Target, the DUF2249 domain-containing protein from Vibrio tapetis: MDLQQVTSLDVSELEPPQPMQLITAALQKLAIGEVVSVKHRRIPFPLFDMLAGRFDYFCDEITSSHYQIYFWQLKDSKAKALAEHLSLNSRSKDQRDLEKLDLEKLALKKLGNHKSSSEHDK

Starting minibinder: MKKLKKLSRKKAIKILKKAYKKVIKKGEIPKLSDKEYKKFIENARELLEKFREENGIDDDDEEELIYLAADIIWLILFRLFFGKDDDQ

Here is the predicted structure of the unmutated complex.
């Protein structure tokens, strides 16, 4: 329960060199079975090149300016499965959020000239 | 994906010098010796051209070039302190 398996960082609004400083610090202490999860506004291509042969990673593009990146130790099947699970959950949330916005827009159009779709009675 | 105009050597070194100063100041990192800097800047220049193409950064987008260069410089300097495996 208190076992921390995921370190989450959001460096999307930080200025260089801070994003890299935080990511590399987290990777230095990354243990077997653990994942570093990073929200970034760019793909850090230089980092990926540096990490080749030292860490595995996966990068999800959320938007053209927001990326979710997962890092884990080489050959760590447990951490890999955790990272894949986190990625699937994150993408499912994003799809739901986009679908919710689309449904709100559609509801606004159907009822739209008559009332707001965001009104809740209780 | 699209073909980018190459950075001239002069422009690349100018970008890298600006980024280096930023990294040293904000990262509170010791400056390289003159000999180390000369080798470092050439290595960083090659990486800057490689990675700017991968990021799709035009040669006139100075803000983005400095950001990318700062990332490259940090990683090179970090590797100097961890350039061997830490399993010494």
């Amino acid at each position: 329960m208190d076992l921390q398996q995921v370190t989450s960082l959001d460096v999307s609004e930080l200025e260089p060199p801070q994003p890299m400083q935080l990511i590399t610090a987290a990777l230095q202490k990354l243990a077997i079975g653990e994942v570093v999860s990073v929200k970034h506004r760019r793909i850090p291509f230089p980092l990926f090149d540096m990490l080749a042969g030292r860490f595995d990673y996966f990068c999800d593009e959320i938007t053209s300016s927001h990326y979710q990146i997962y890092f884990w130790q080489l050959k760590d099947s447990k951490a890999k499965a955790l990272a894949e699970h986190l990625s699937l959950n994150s993408r499912s949330k994003d799809q739901r959020d986009l679908e919710k916005l689309d449904l709100e827009k559609l509801a606004l159009k159907k009822l739209g000239n008559h009332k707001s779709s965001s009104e809740h009675d209780k | 994906m699209k073909k980018l105009k190459k950075l001239s050597r002069k422009k690349a070194i100018k970008i890298l010098k600006k980024a280096y100063k930023k990294v040293i100041k904000k990262g509170e990192i010791p400056k390289l010796s003159d000999k180390e800097y000369k080798k470092f800047i050439e290595n960083a220049r090659e990486l800057l051209e490689k990675f700017r193409e991968e990021n799709g950064i035009d040669d006139d987008d100075e803000e983005e070039l400095i950001y990318l260069a700062a990332d490259i410089i940090w990683l090179i300097l970090f590797r100097l302190f961890f350039g061997k495996d830490d399993d010494q």

All structures and binding effects described here were predicted by computation, not measured in a laboratory.

## Candidate 1: Y67F+F82M

In helix 3 of the starting binder, Y67 packed against target P16 and R42, and F82 against target Q28. With Y67F+F82M, the complex was predicted to form about as readily, so the starting design remained the current lead. F67 kept the tyrosine's contacts, suggesting that the hydroxyl was dispensable, while M82 only grazed Q28.

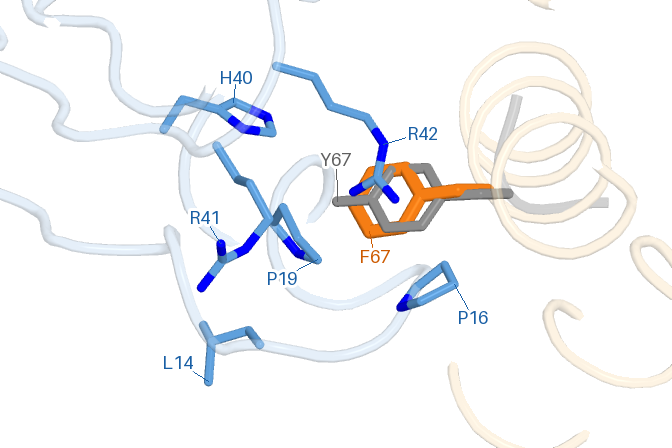
Y67F near target P16, H40 and R42, with the old side chain gray, the new one orange and target residues blue. Each close-up shows one of several predicted models, with close polar atoms joined by dashes; the text goes by what most predictions agree on, which may be fewer bonds.

## Candidate 2: N55V+E64D

Binder N55 in helix 2 rested on target F45, and E64 in helix 3 formed a salt bridge with target R42. The N55V+E64D variant roughly kept its predicted affinity and was not adopted. Both contacts survived, the shorter aspartate still reaching R42. Elsewhere, binder K26 left target P17 and binder R79 approached the like-charged target R54, with no clear net cost.

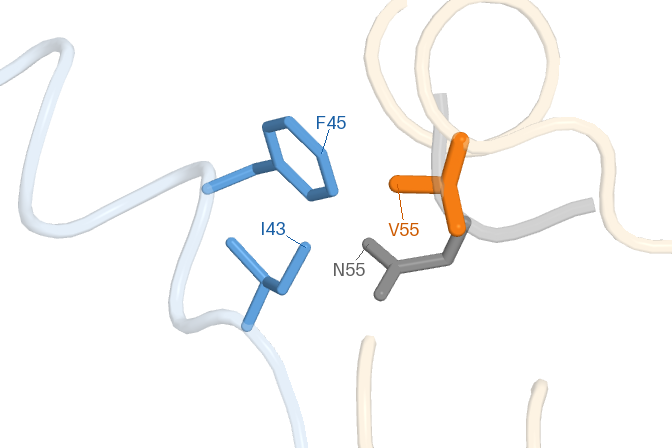
N55V beside target I43 and F45.

## Candidate 3: V23D+L68Y

Binder V23 in helix 1 packed on target P17, and L68 in helix 3 on target P46. For V23D+L68Y, predicted binding was far lower. The variant could not be placed reliably on the target. A charge against one proline or a bulky ring against the other could each have disrupted nonpolar packing.

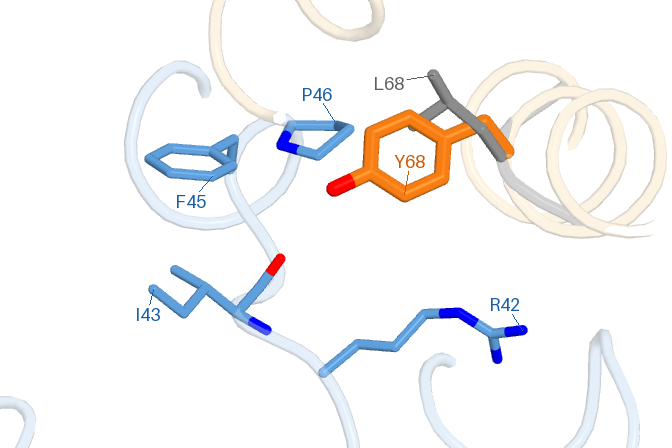
L68Y, overlaid on the earlier design's pose, near target R42, F45 and P46.

## Candidate 4: E64D+W74Y

Binder E64 paired with target R42, while W74 in helix 3 covered target P17, M20 and Q21. Swapped into the current lead, E64D+W74Y left modelled binding essentially unaltered and was not retained. D64 again held the salt bridge, and Y74 touched the same residues as tryptophan, so a smaller aromatic ring appeared sufficient.

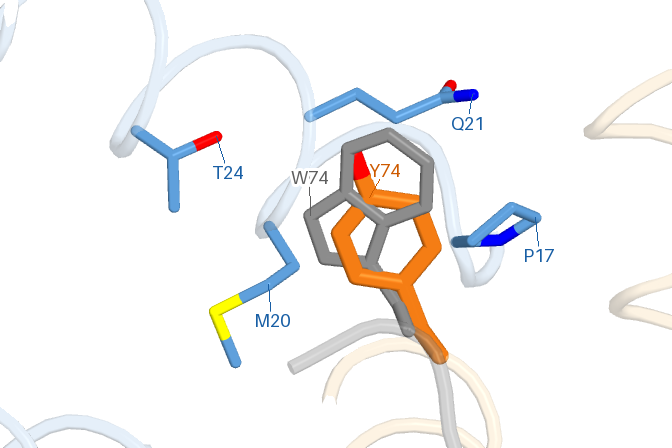
W74Y beside target P17, M20, Q21 and T24.

## Candidate 5: F51H+N55A

In binder helix 2, F51 lay against target F45, P46 and D49, and N55 against F45. Within the binder, F51H+N55A increased predicted affinity, making this candidate the current lead. H51 kept the same partners, while A55 made only faint contact with F45. A polar ring may have suited the acidic D49 better than phenylalanine did, although neither swap was tested alone.

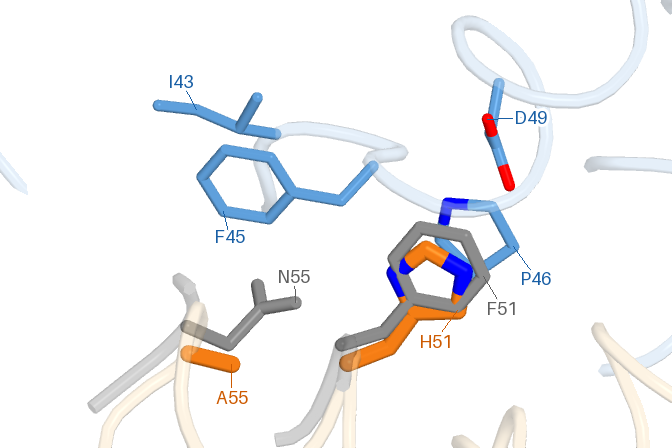
F51H+N55A near target F45, P46 and D49.

## Candidate 6: D71E+L75F

In binder helix 3, D71 touched target M20, and L75 nestled among target M20, P46, L47 and M50. With D71E+L75F, the complex was predicted to form far less readily. E71 still reached M20, but F75 retained only M50, and binder F78 lost target Q28. Larger side chains probably fitted this hydrophobic patch poorly.

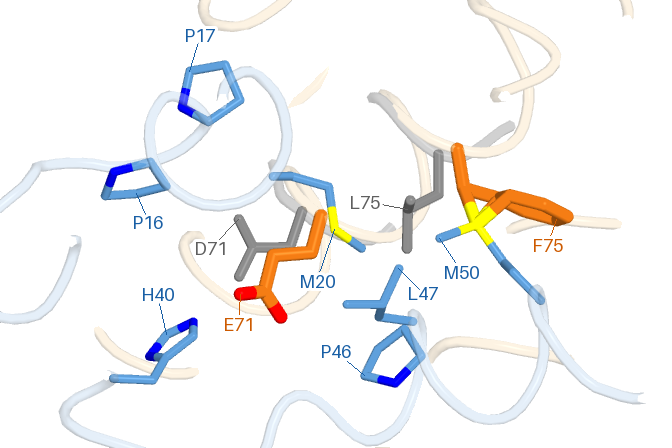
D71E+L75F near target M20, P46, L47 and M50.

## Candidate 7: E64S+D71R

Binder E64 supplied the salt bridge to target R42, and D71 sat against target M20. The E64S+D71R variant lost a great deal of predicted affinity. No dependable bound arrangement emerged. Serine removed the charge that complemented R42, and arginine added bulk and reversed the charge beside M20; either could have been responsible.

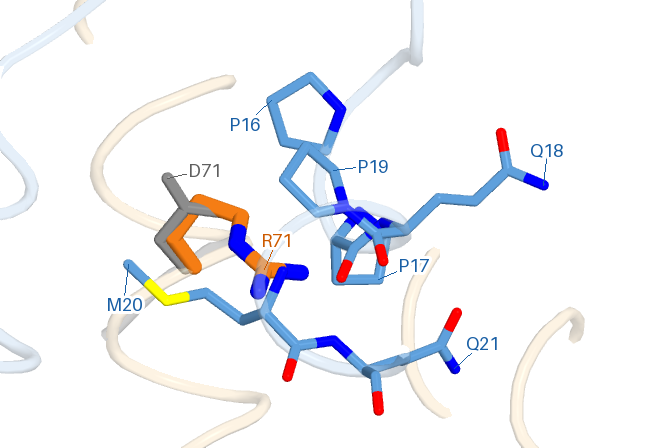
D71R, overlaid on the earlier design's pose, near target P16, P17, P19 and M20.

## Candidate 8: E54Q+E64V

In the current lead, E54 in helix 2 packed on target F45, and E64 paired with target R42. For E54Q+E64V, computed binding was much lower. Q54 stayed on F45, whereas V64 had no consistent contact with the target, making the lost salt bridge the likelier cause.

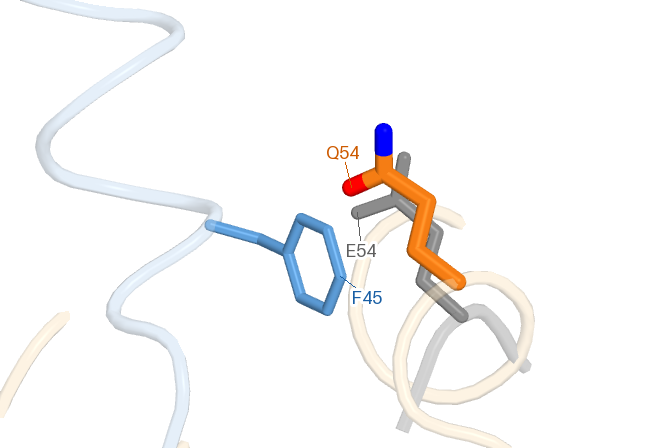
E54Q beside target F45.

## Candidate 9: V23A+E54Y

Binder V23 leaned on target P17, and E54 on target F45. Introduced into the current lead, V23A+E54Y severely impaired predicted binding. Y54 remained on F45, but A23 lost regular contact, perhaps being too short to reach P17. New contacts did not compensate: binder E28 met target P17, binder H51 hydrogen-bonded to target D49, and binder F82 met target R54.

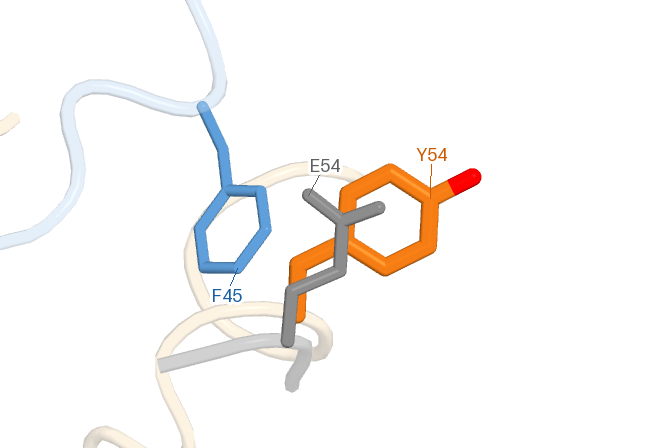
E54Y beside target F45.

## Candidate 10: G27A+E54Q

Binder G27 in helix 1 just brushed target Q21, and E54 packed on target F45. Together, G27A+E54Q increased the binder's predicted affinity, and both swaps joined the current lead. The contacts stayed the same and did not explain the gain. Alanine may have steadied the helix, or glutamine may have eased repulsion from target D49. The result also pointed further toward E64V as the liability in candidate 8.

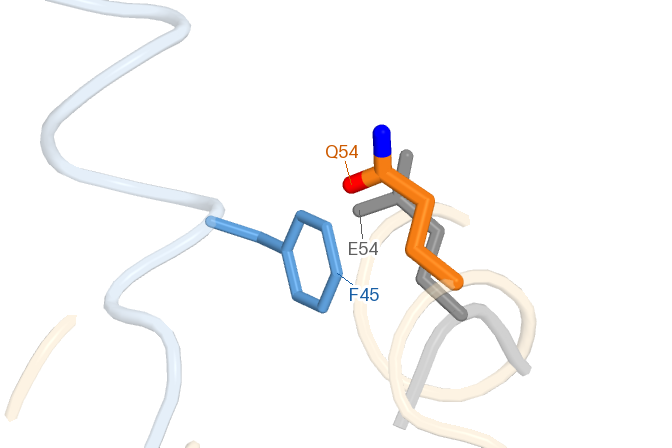
E54Q next to target F45.

## Candidate 11: A27K+K50M

Binder A27 lay at the fringe of target Q21, and K50 in helix 2 formed a salt bridge with target D49. With A27K+K50M, the modelled complex formed much less readily. K27 found no lasting partner and M50 of the binder scarcely reached D49, although binder F82 settled against target Q28. Loss of the charge pair was a plausible cause.

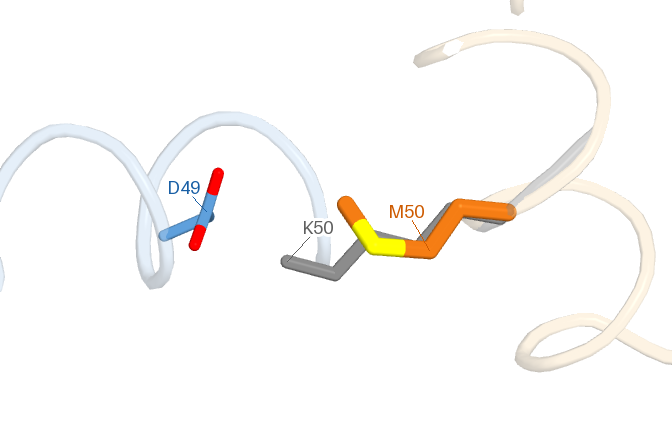
K50M beside target D49.

## Candidate 12: A27Q+H51N

Binder A27 lightly touched target Q21, while H51 spanned target F45, P46 and D49. The A27Q+H51N variant suffered a large loss of predicted affinity. Q27 packed on Q21, but N51 kept only P46, and binder Y67 lost target R42. Position 51 may have needed a ring to cover this surface, though a longer residue at 27 could also have contributed.

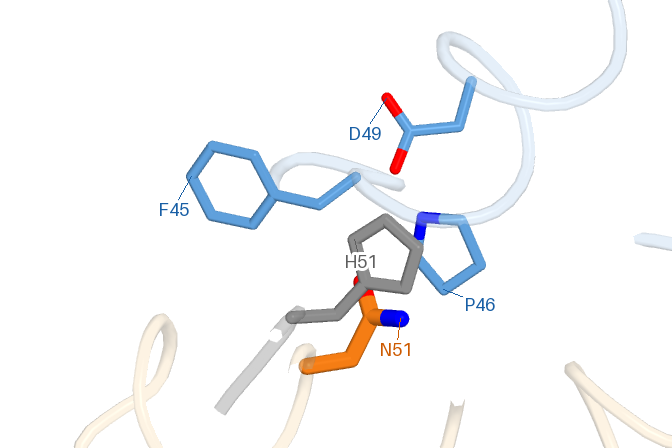
H51N near target F45, P46 and D49.

## Candidate 13: K26V+Q54M

Binder K26 in helix 1 packed on target P17, and Q54 on target F45. For K26V+Q54M, predicted binding was lower. Both new residues kept those partners, so the contacts offered no clear explanation. Removing a positive charge near target E15 was one possibility.

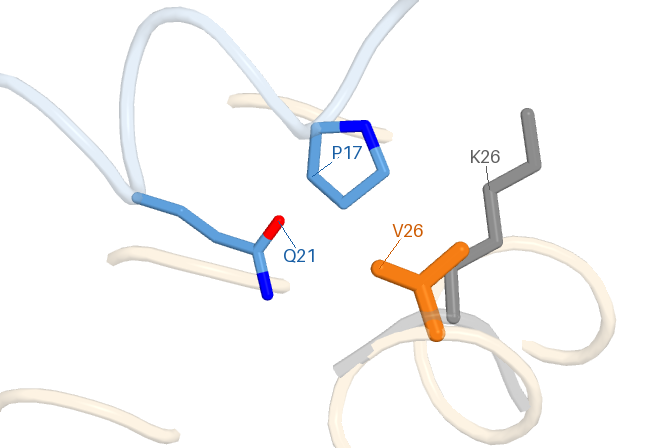
K26V near target P17 and Q21, with the old binder overlaid on the new pose.

## Candidate 14: K50R+L75V

Binder K50 paired with target D49, and L75 contacted target M20, P46, L47 and M50. Swapped into the current lead, K50R+L75V did not appreciably alter predicted binding and was not carried forward. R50 preserved the salt bridge, and V75 lost only L47. The patch appeared to accommodate a smaller aliphatic residue more easily than the phenylalanine tried earlier.

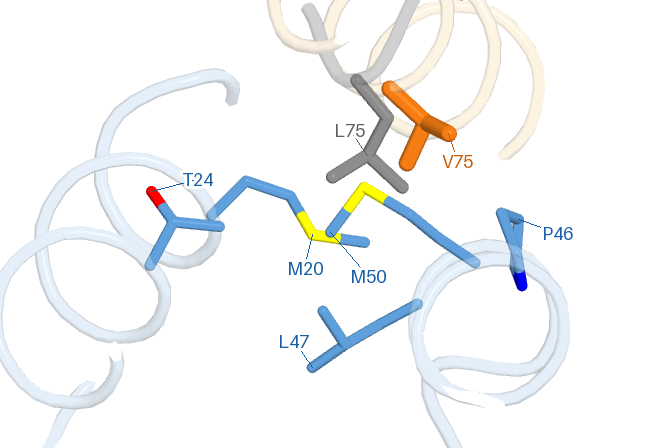
L75V among target M20, P46, L47 and M50.

## Candidate 15: L47V+D71F

Binder L47 in helix 2 made marginal contact with target D49, and D71 packed on target M20. Within the binder, L47V+D71F sharply decreased predicted affinity. The resulting pose was too uncertain to interpret. Every enlargement of position 71 had accompanied a large loss, suggesting limited room there, although each came with a second swap.

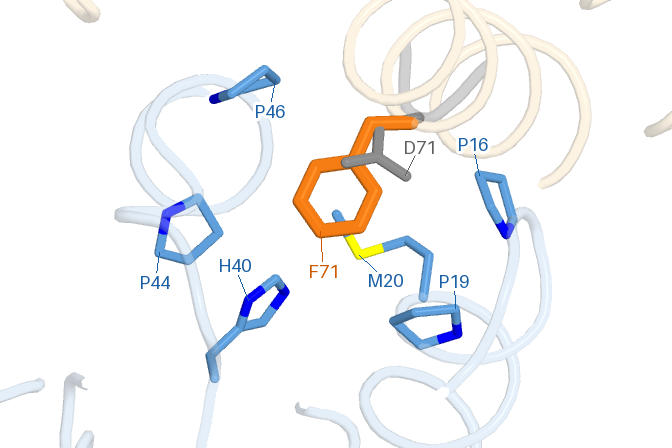
D71F near target P16, M20, H40 and P46.

## Candidate 16: K26G+E64Q

Binder K26 rested on target P17, and E64 bridged to target R42. With K26G+E64Q, the complex was expected to form less readily. G26 no longer held the target, and Q64 offered R42 a hydrogen bond in place of a charge pair; both changes plausibly weakened the interface. Binder Y67 also lost R42, while binder W74 gained a hydrogen bond to target T24.

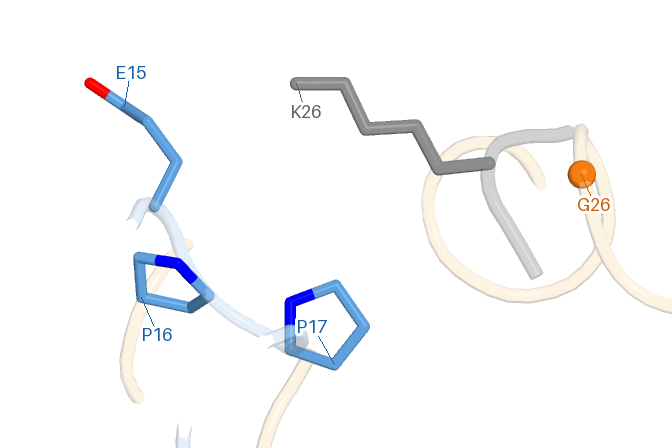
K26G near target E15, P16 and P17.

## Candidate 17: K26R+F82Q

Binder K26 packed on target P17, while F82 only skimmed target Q28. The K26R+F82Q variant gained predicted affinity and became the current lead. R26 stayed on P17 and added a salt bridge to target E15 and a hydrogen bond to the backbone of target P16, while Q82 remained peripheral. Arginine's reach and multiple hydrogen-bond donors offered the likelier explanation, though the swaps were not separated.

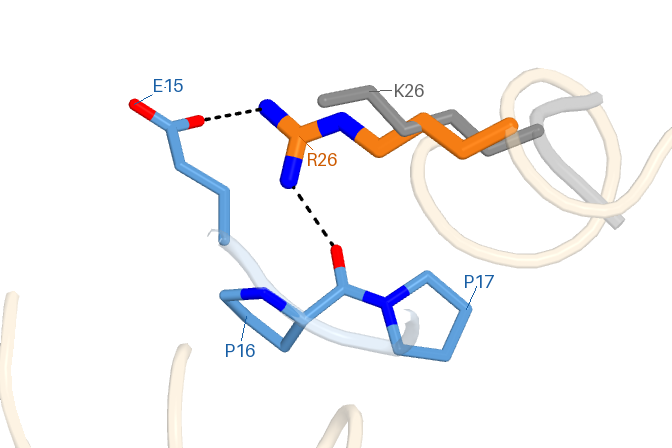
K26R beside target E15, P16 and P17.

## Candidate 18: E64F+L75I

Binder E64 paired with target R42, and L75 sat among target M20, P46, L47 and M50. For E64F+L75I, modelled binding was lower. F64 packed on R42 without complementing its charge, and I75 lost L47. Because valine at 75 had given up the same contact with little effect, the missing salt bridge seemed the more probable cause.

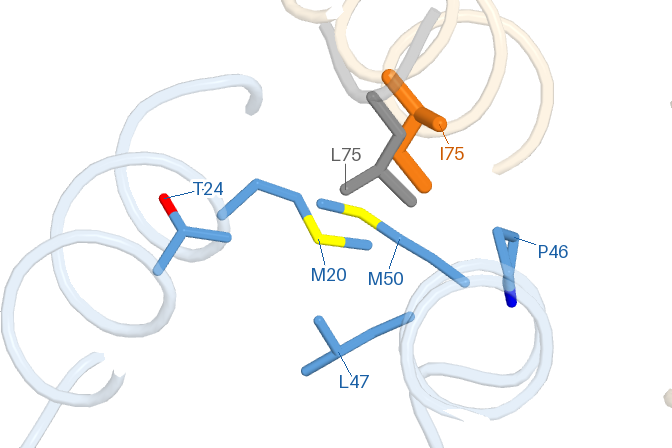
L75I among target M20, P46, L47 and M50.

## Candidate 19: F78Y+R79Q

In binder helix 3, F78 packed on target T24 and Q28, and R79 on target M50. Placed in the current lead, F78Y+R79Q left predicted binding about the same and was not adopted. Y78 kept T24 and traded Q28 for M50, Q79 stayed on M50, and binder V23 lost target P17. This edge of the interface appeared to tolerate some rearrangement.

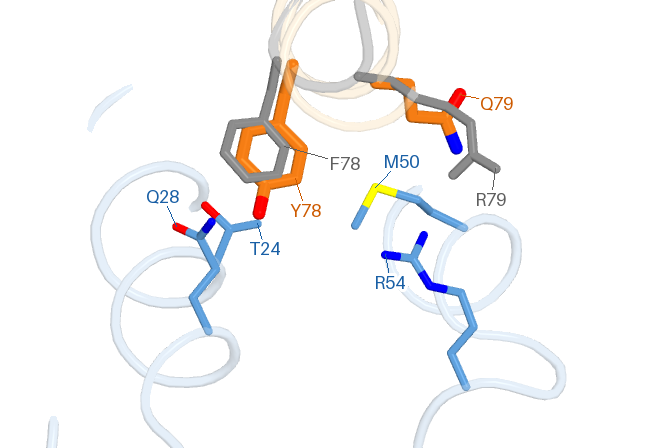
F78Y+R79Q near target T24, Q28, M50 and R54.

## Final design and target preferences

Candidate 17 was the best design overall, carrying K26R, G27A, F51H, E54Q, N55A and F82Q. It was predicted to bind far better than the starting design, with a confidently modelled interface.

Final sequence: MKKLKKLSRKKAIKILKKAYKKVIKRAEIPKLSDKEYKKFIENARELLEKHREQAGIDDDDEEELIYLAADIIWLILFRLFQGKDDDQ

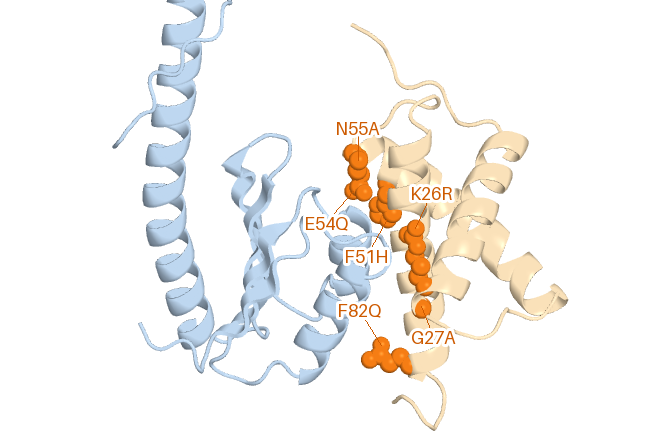
The final complex, with the target pale blue, the binder pale orange and side chains that differ from the start shown as orange spheres.

The predictions favored a largely nonpolar center flanked by complementary charges, although paired swaps left each position's contribution an inference. Binder L68, I72 and L75 covered target P46, with L75 extending to target M20, L47 and M50. Binder V23 and A70 met target P17 and P16, respectively. Aromatic residues suited binder positions 67, 74 and 78, along the target surface from R42 and P16 to T24, and conservative ring exchanges were tolerated. Histidine at binder 51, accompanied by Q54 and A55, suited target F45 and its surroundings.

Around this center, the predictions favored arginine at binder 26 for target E15 and the P16 backbone, lysine or arginine at 50 for target D49, and glutamate or aspartate at 64 for target R42. They disfavored designs that removed those charges, enlarged D71, placed bulky rings at 68 or 75, shrank or charged V23, lengthened A27, or gave up the ring at 51.